# Binding a C39 peptidase domain with a minibinder

How can a small protein cover a hydrophobic surface while satisfying the backbone groups and charges around it? That was the problem posed by this target, a cysteine peptidase family C39 domain-containing protein from Thermaceae, possibly represented here by a single domain.

Target sequence: MKAYRVDLEGLADYFRRGGLPVIGHVTKPQLHFLVIAGIVDPPGDGPAQVLLADPSWGRRIVPIEALVTEKGFSGVILLALPRSAAQMGRVRANQEAELSWALSRLRRLEALGGRWP

Starting minibinder, 69 residues: QRDPRLDFRDPSFAAALAIFYRLQVGPDASPAELRRALRDMVRVLRRVYRRPGRLRRAIRIFRRHFLRR

Structure prediction before any mutation:
Amino acid sequence: MKAYRVDLEGLADYFRRGGLPVIGHVTKPQLHFLVIAGIVDPPGDGPAQVLLADPSWGRRIVPIEALVTEKGFSGVILLALPRSAAQMGRVRANQEAELSWALSRLRRLEALGGRWP
Amino acid sequence: QRDPRLDFRDPSFAAALAIFYRLQVGPDASPAELRRALRDMVRVLRRVYRRPGRLRRAIRIFRRHFLRR
């Protein structure tokens, strides 16, 4: 497993180029590790969202900027590539299922939050 | 990468690893794939948690998150 330092633009680019889930390092409310499973672009002009799997808080969908402003993302991610094509296929299928769930959730929230001011 | 705030001995690292590798094996993993994943993770955890008490705690945490469906 290898560690990398990225900014939010680099993280977004990684996922948009088909990057696999990574372990992220965050500092709020306290220093800990979580999984950053991927990125989704919600309908409309809203900010890109990242799907987190936090050992303490479960699945969370946050705007990518909130990863820094609310979670205190340190810029450190940890990558480990699957050892086989079969494992790669499973990771991708699981990632796609999680991102599909996240996108469906965002579309549902937009429909509910579509009330005018 | 020597960030002083980066402490892999933190229990959340073992938990995050379990979540990460559960995605890798998926819900339909064969018994052989599960055994391989657990062996590989004990090897990783031994490199991170060198003290026996911390290692035992990390393995317990990993198994809790990894085997939770």
């Amino acid at each position: 497993m290898k560690a990398y330092r990225v900014d939010l633009e680099g993280l977004a680019d990684y996922f948009r180029r088909g990057g696999l889930p990574v372990i992220g390092h965050v500092t709020k409310p306290q220093l800990h590790f979580l999984v950053i499973a991927g990125i989704v672009d919600p309908p409309g002009d809203g900010p890109a969202q990242v799907l987190l799997a936090d050992p303490s808080w479960g699945r969370r969908i946050v705007p990518i900027e909130a990863l820094v402003t609310e979670k205190g993302f340190s810029g450190v991610i940890l990558l480990a590539l699957p050892r086989s094509a079969a494992q790669m296929g499973r990771v991708r299928a699981n990632q796609e299922a999680e991102l599909s769930w996240a996108l469906s959730r965002l579309r549902r929230l937009e429909a509910l939050g579509g009330r005018w001011p | 990468q020597r960030d002083p705030r980066l402490d892999f001995r933190d229990p959340s690292f073992a938990a995050a690893l379990a979540i990460f590798y559960r995605l890798q094996v998926g819900p339909d993993a064969s018994p052989a794939e599960l055994r391989r994943a657990l062996r590989d993770m004990v090897r990783v955890l031994r490199r991170v948690y060198r003290r026996p008490g911390r290692l035992r705690r990390a393995i317990r945490i990993f198994r809790r998150h990894f085997l939770r469906r």

At the start, the binder's opening loop and first helix lay across target strand residues including I23, F33, V35 and L78. A script chose swaps in the binder, and each candidate was built from, and compared with, the current lead. All structures and outcomes were computed, not measured in an assay.

## 1. A16M and E33Y

Binder A16, in helix 1, sat against target I23, F33 and L34, while E33, in helix 2, had no consistent partner. Once A16M and E33Y were made, the predicted interaction was severely undermined. No reliable pose emerged, perhaps because methionine could not fit where alanine had.

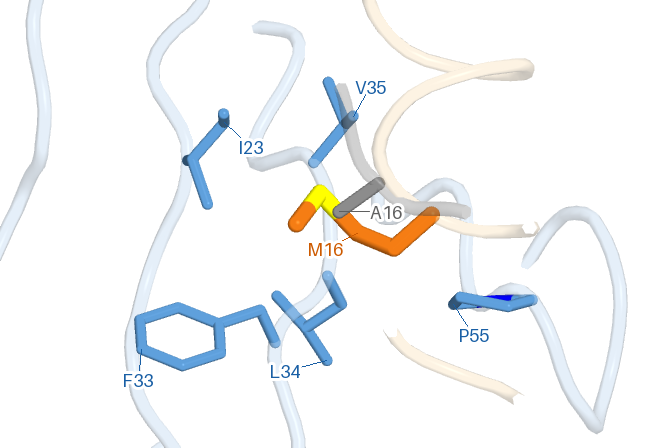
A16M, with the old side chain gray, the new one orange, and target I23, F33, L34, V35 and P55 blue. These views use one predicted model apiece and draw its polar contacts as dashes; some don't hold up in repeat predictions, and the text doesn't count them.

## 2. R5D and D10N

In the opening loop, binder R5 touched target L31 and hydrogen-bonded through its backbone to H25, while binder D10 grazed target L31 and H32. R5D with D10N was predicted to be neutral for binding. N10 bonded to the target's L31 backbone and D5 made no lasting contact, so gain and loss may have cancelled.

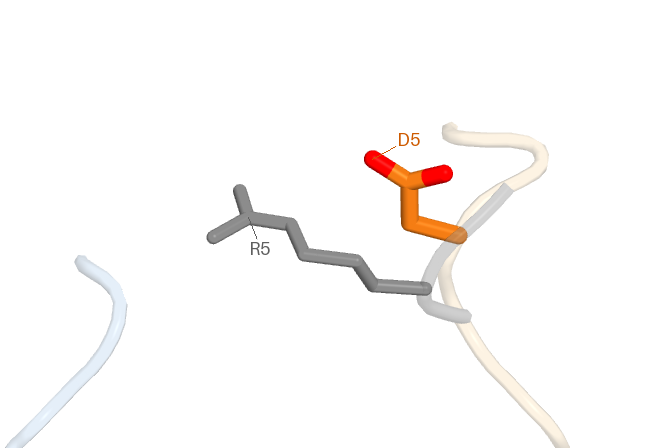
R5D, with the old binder laid onto the new pose and no target residue near enough to draw.

## 3. R5D and F20H

R5D recurred with a swap at F20, a helix 1 residue nestled among target P21, V22, I23 and A80. When both went into the binder, predicted affinity fell. D5 only brushed target H25, and H20 gained a hydrogen bond to the target's P21 backbone but lost A80. A polar ring probably suited this hydrophobic patch less well.

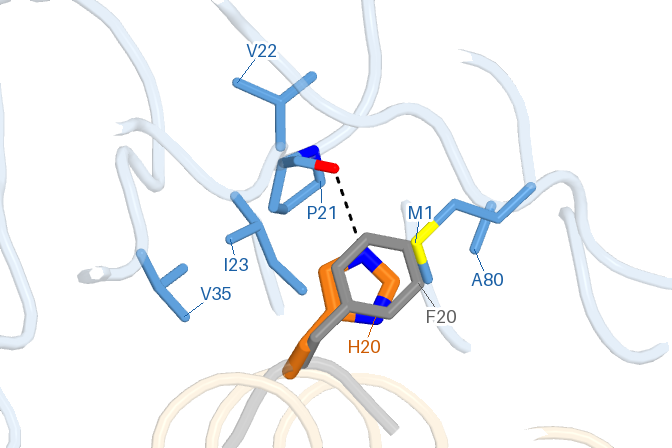
F20H among target M1, P21, V22, I23, V35 and A80.

## 4. F13K and Q24L

In helix 1, binder F13 rested on target F33 and L78, and binder Q24 on target V91. With F13K and Q24L, the modelled interaction was greatly weakened. No dependable pose remained, plausibly because burying lysine's charge against hydrophobic side chains is costly.

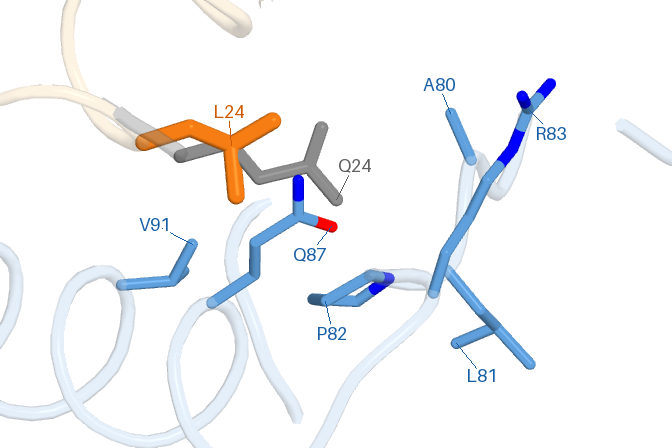
Q24L near target A80, P82, Q87 and V91.

## 5. F8T and E33V

Binder loop residue F8 also covered target F33 and L78, whereas E33 lacked a stable contact. F8T with E33V was computed to be unfavorable for binding. T8 scarcely reached target F33 and V33 found no partner, suggesting that threonine was too small to replace the ring.

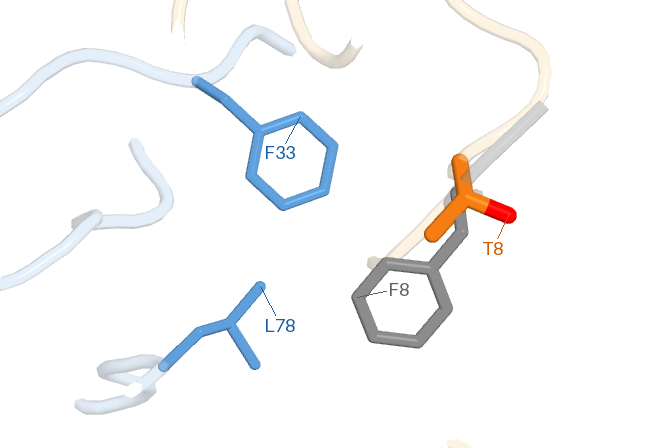
F8T beside target F33 and L78.

## 6. V25L and V44I

Binder V25, late in helix 1, grazed target R90, while V44, in helix 2, had no regular contact. With V25L and V44I, predicted affinity rose, and this became the current lead. L25 lightly touched target R90 and N94, and I44 remained uninvolved. Nearby, binder L23 gained packing against target E98, and the binder's Q24 backbone bonded to target N94. The larger side chains may have adjusted how the helix sat.

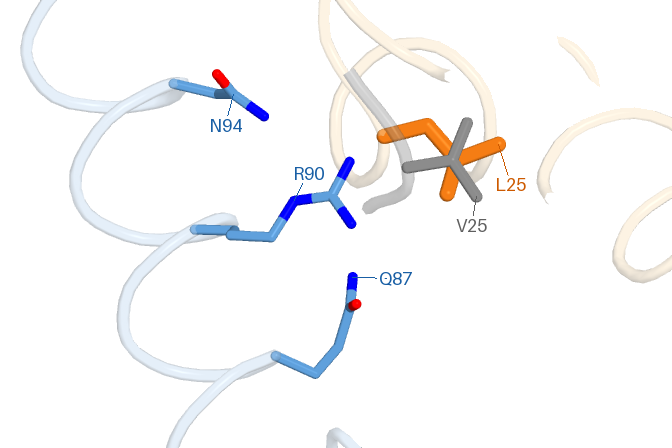
V25L near target Q87, R90 and N94.

## 7. F13V and E33Y

In the current lead, binder E33 formed a salt bridge with target R90, and F13 still covered target F33 and L78. Once F13V and E33Y were made, the predicted interaction deteriorated sharply. There was no trustworthy pose, and losing either the ring or the charge could have been responsible.

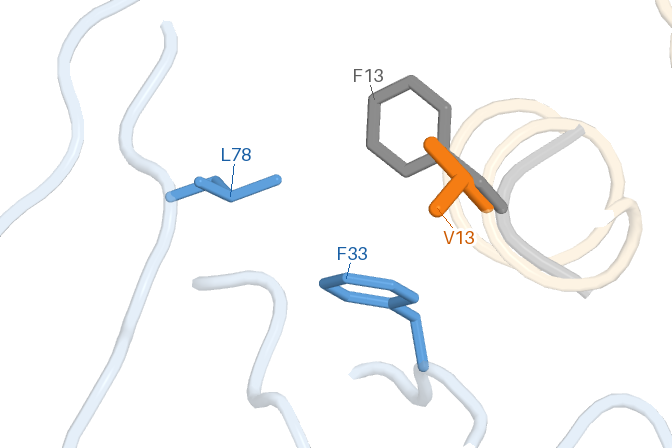
F13V beside target F33 and L78.

## 8. R5W and L17F

Binder R5 now skimmed target H25, T27 and L31, while L17, in helix 1, lay against target M1 and I23. R5W with L17F was strongly unfavorable for predicted binding. W5 grazed target H25 and F17 kept leucine's partners, but binder F20 lost a contact it had acquired with target M1. Crowding was possible, though these small changes hardly explained so large a drop.

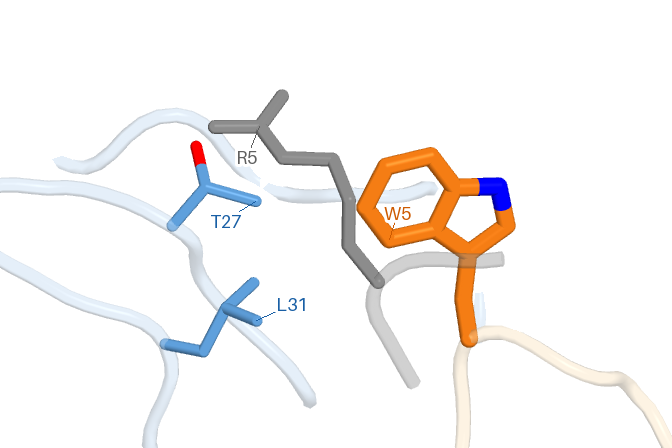
R5W near target T27 and L31.

## 9. D10N and Q24R

Binder D10 brushed target L31 and H32, while Q24 touched target V91 and bonded through its backbone to N94. When D10N and Q24R went in, computed affinity rose, making this the current lead. N10 again bonded to the target's L31 backbone. R24 kept glutamine's contacts, reached target P82 and hydrogen-bonded to the A80 backbone. Arginine's length and hydrogen-bond donors probably helped, although neither swap was tested alone.

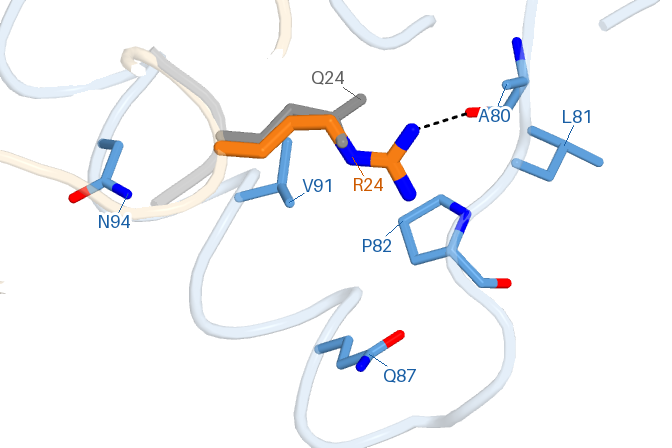
Q24R among target A80, P82, V91 and N94.

## 10. I19L and F20R

In helix 1, binder I19 met target V35 and P55, and F20 filled the patch around target P21 and I23. After I19L and F20R, the modelled interaction was badly undermined. The binder shifted: L19 traded target V35 for A53, R20 retained only target I23, and L23 left target E98. A charge in the hydrophobic patch was the likeliest cause.

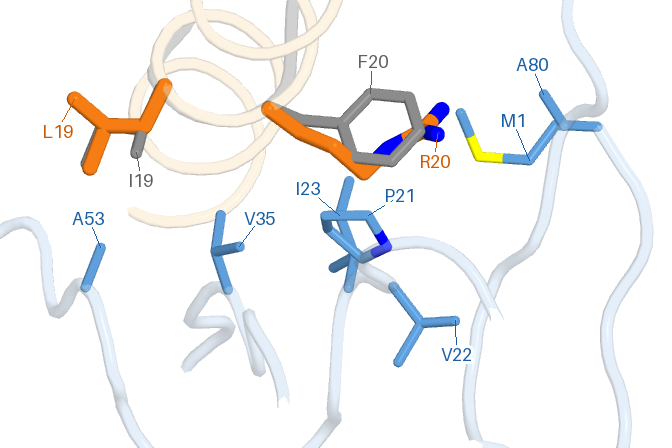
F20R and I19L with target P21, I23, V35, A53 and A80.

## 11. R5D and F8Y

The binder's R5 backbone bonded to target H25, and F8 lay on target F33 and L78. R5D with F8Y was neutral for predicted binding, leaving the current lead in place. D5 kept the bond and touched target L31, while Y8 preserved the ring's contacts. Unlike threonine, tyrosine apparently supplied enough surface.

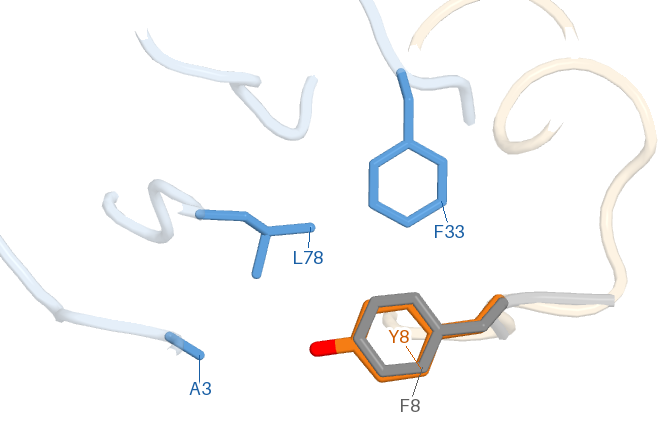
F8Y beside target A3, F33 and L78.

## 12. A29V and E33R

Binder A29, in the loop after helix 1, grazed target R90, the salt-bridge partner of binder E33. With A29V and E33R, predicted affinity plunged. No convincing pose was found. Repulsion between arginines was a plausible reason, though valine's bulk could have contributed.

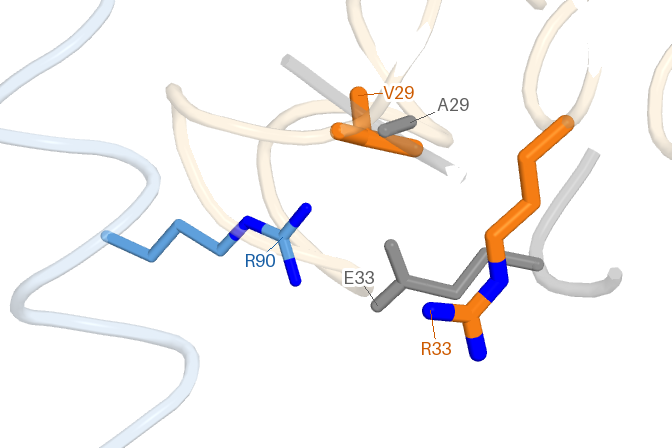
E33R and A29V near target R90, with the variant laid onto the earlier design's pose.

## 13. R5I and E33K

Binder R5 bonded through its backbone to target H25, and E33 paired with target R90. Once R5I and E33K were made, the computed interaction was much weaker. I5 had no persistent contact, and K33 placed a positive charge near target R90, again pointing to repulsion.

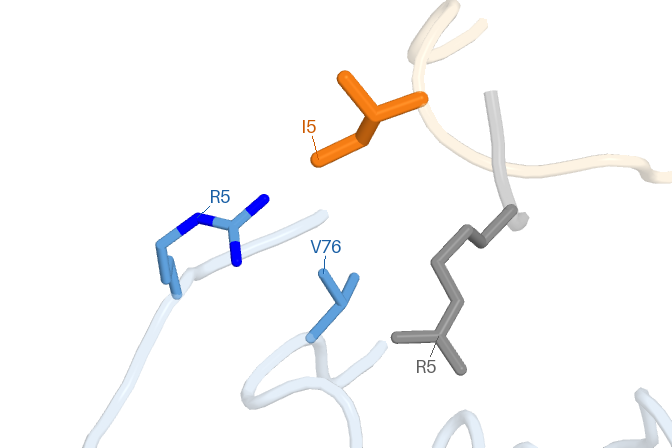
Binder R5I near target R5 and V76, with the old binder laid onto the new pose.

## 14. S12T and R24Y

Binder S12, early in helix 1, touched target H32 and bonded to the F33 backbone, while R24 engaged target A80, P82, V91 and N94. S12T with R24Y was predicted to be unfavorable for binding. T12 retained serine's contacts, but Y24 lost target P82 and binder L23 lost target E98. A rigid ring may have fitted less well than flexible arginine.

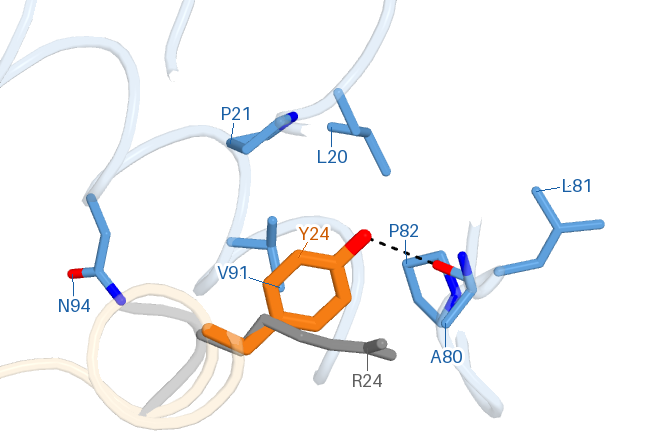
R24Y among target P21, A80, P82, V91 and N94.

## 15. F20H, R24Q and H65P

Binder F20 occupied its hydrophobic patch, R24 reached target P82, and H65, in helix 3, touched target P55. When F20H, R24Q and H65P went in, modelled affinity fell. H20 kept only target I23, Q24 lost target P82, and P65 disengaged. Binder F13 replaced L17 against target M1, and binder R5 regained target L31, apparently without making up for the lost packing.

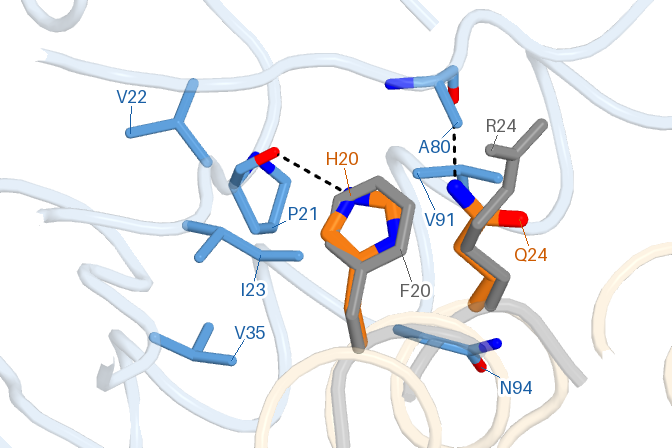
F20H and R24Q with target P21, I23, A80, V91 and N94.

## 16. R24F and L25N

Binder R24 hydrogen-bonded to target A80 and N94, and the L25 backbone now bonded to target R90. With R24F and L25N, the predicted interaction was heavily undermined. The pose moved, those bonds vanished and binder L23 left target E98. F24 still touched target P82 and V91, while N25 only skimmed target Q87, R90 and N94. Packing alone seemed insufficient here.

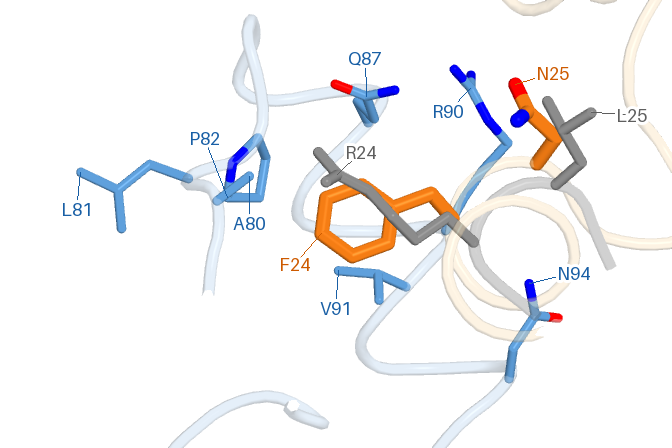
R24F and L25N near target A80, P82, R90, V91 and N94.

## 17. L17I, I19M and E33Q

Binder L17 touched target M1, I19 met target V35 and P55, and E33 paired with target R90. Together, L17I, I19M and E33Q were highly unfavorable for computed binding. No reliable pose resulted. Glutamine cannot form a salt bridge, but the reshaped hydrophobic side chains may also have mattered.

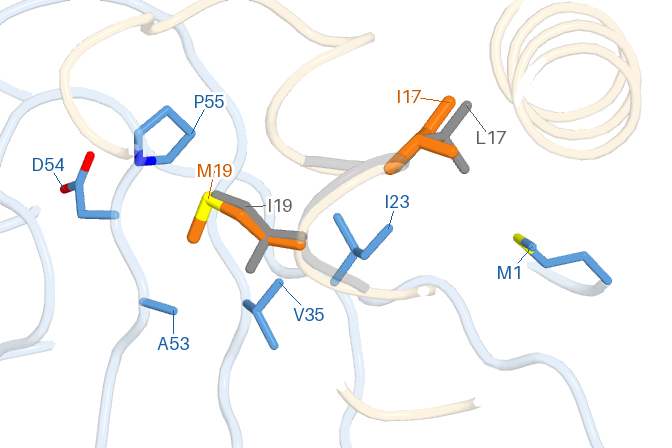
I19M and L17I with target M1, I23, V35 and P55.

## 18. R5D, A14P and R54E

The binder's R5 backbone bonded to target H25, whereas A14 in helix 1 and R54 in helix 3 had no consistent partners. When R5D, A14P and R54E went in, predicted affinity rose, and this became the current lead. D5 merely grazed target H25, and P14 and E54 found no partners, so the contacts did not explain the gain.

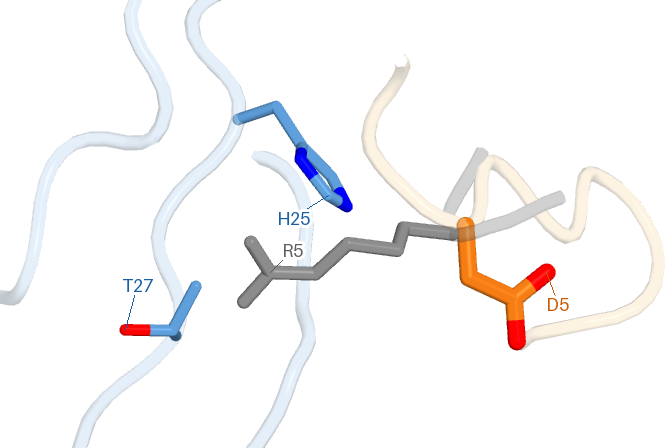
R5D near target H25 and T27.

## 19. N10D, R24Q and L25V

Binder N10 bonded to target L31, R24 engaged target A80, P82, V91 and N94, and the L25 backbone bonded to target R90 and N94. Once N10D, R24Q and L25V restored the starting residues, the modelled interaction weakened. D10 and V25 made only glancing contacts, and Q24 lost target P82 and N94. The missing hydrogen bonds probably contributed jointly.

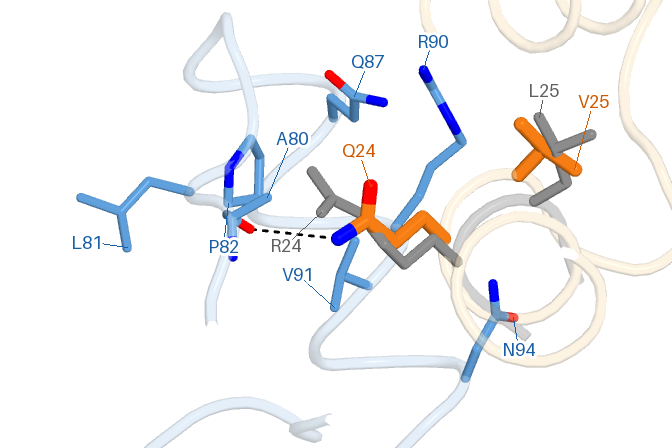
R24Q and L25V near target A80, P82, R90, V91 and N94.

## The final design and its lessons

Candidate 18 was the best overall, with predicted binding far better than at the start. It carried V25L and V44I, then D10N and Q24R, and finally R5D, A14P and R54E.

Final sequence: QRDPDLDFRNPSFPAALAIFYRLRLGPDASPAELRRALRDMVRILRRVYRRPGELRRAIRIFRRHFLRR

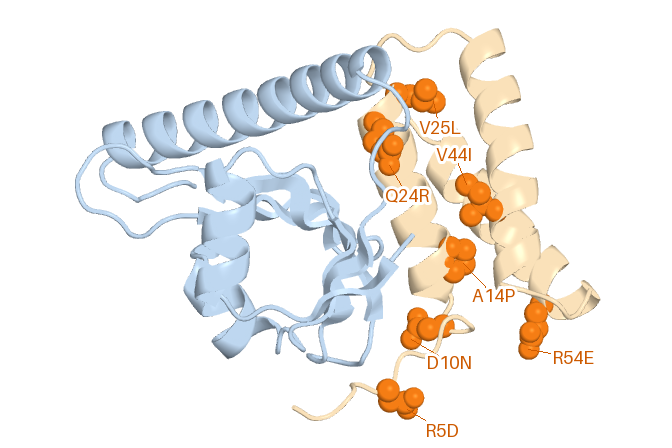
The final complex, with the target pale blue, the binder pale orange and side chains changed from the start as orange spheres.

Because swaps always came in groups, preferences at single positions remained inferences. The predictions favored a closely fitted hydrophobic face on the binder: aromatic rings at 8 and 13 over target F33, a small residue at 16, leucine at 17, isoleucine at 19, and phenylalanine at 20 against target P21 and I23.

Around that face, they favored asparagine at 10 and arginine at 24 to bond with the target's backbone, leucines at 23 and 25 with their backbones bonded to target N94, and glutamate at 33 opposite target R90. They disfavored candidates that put charged or polar side chains at 13 or 20, added bulk at 16 or 17, shrank the rings at 8 or 13, put a ring at 24, or removed or reversed the negative charge at 33.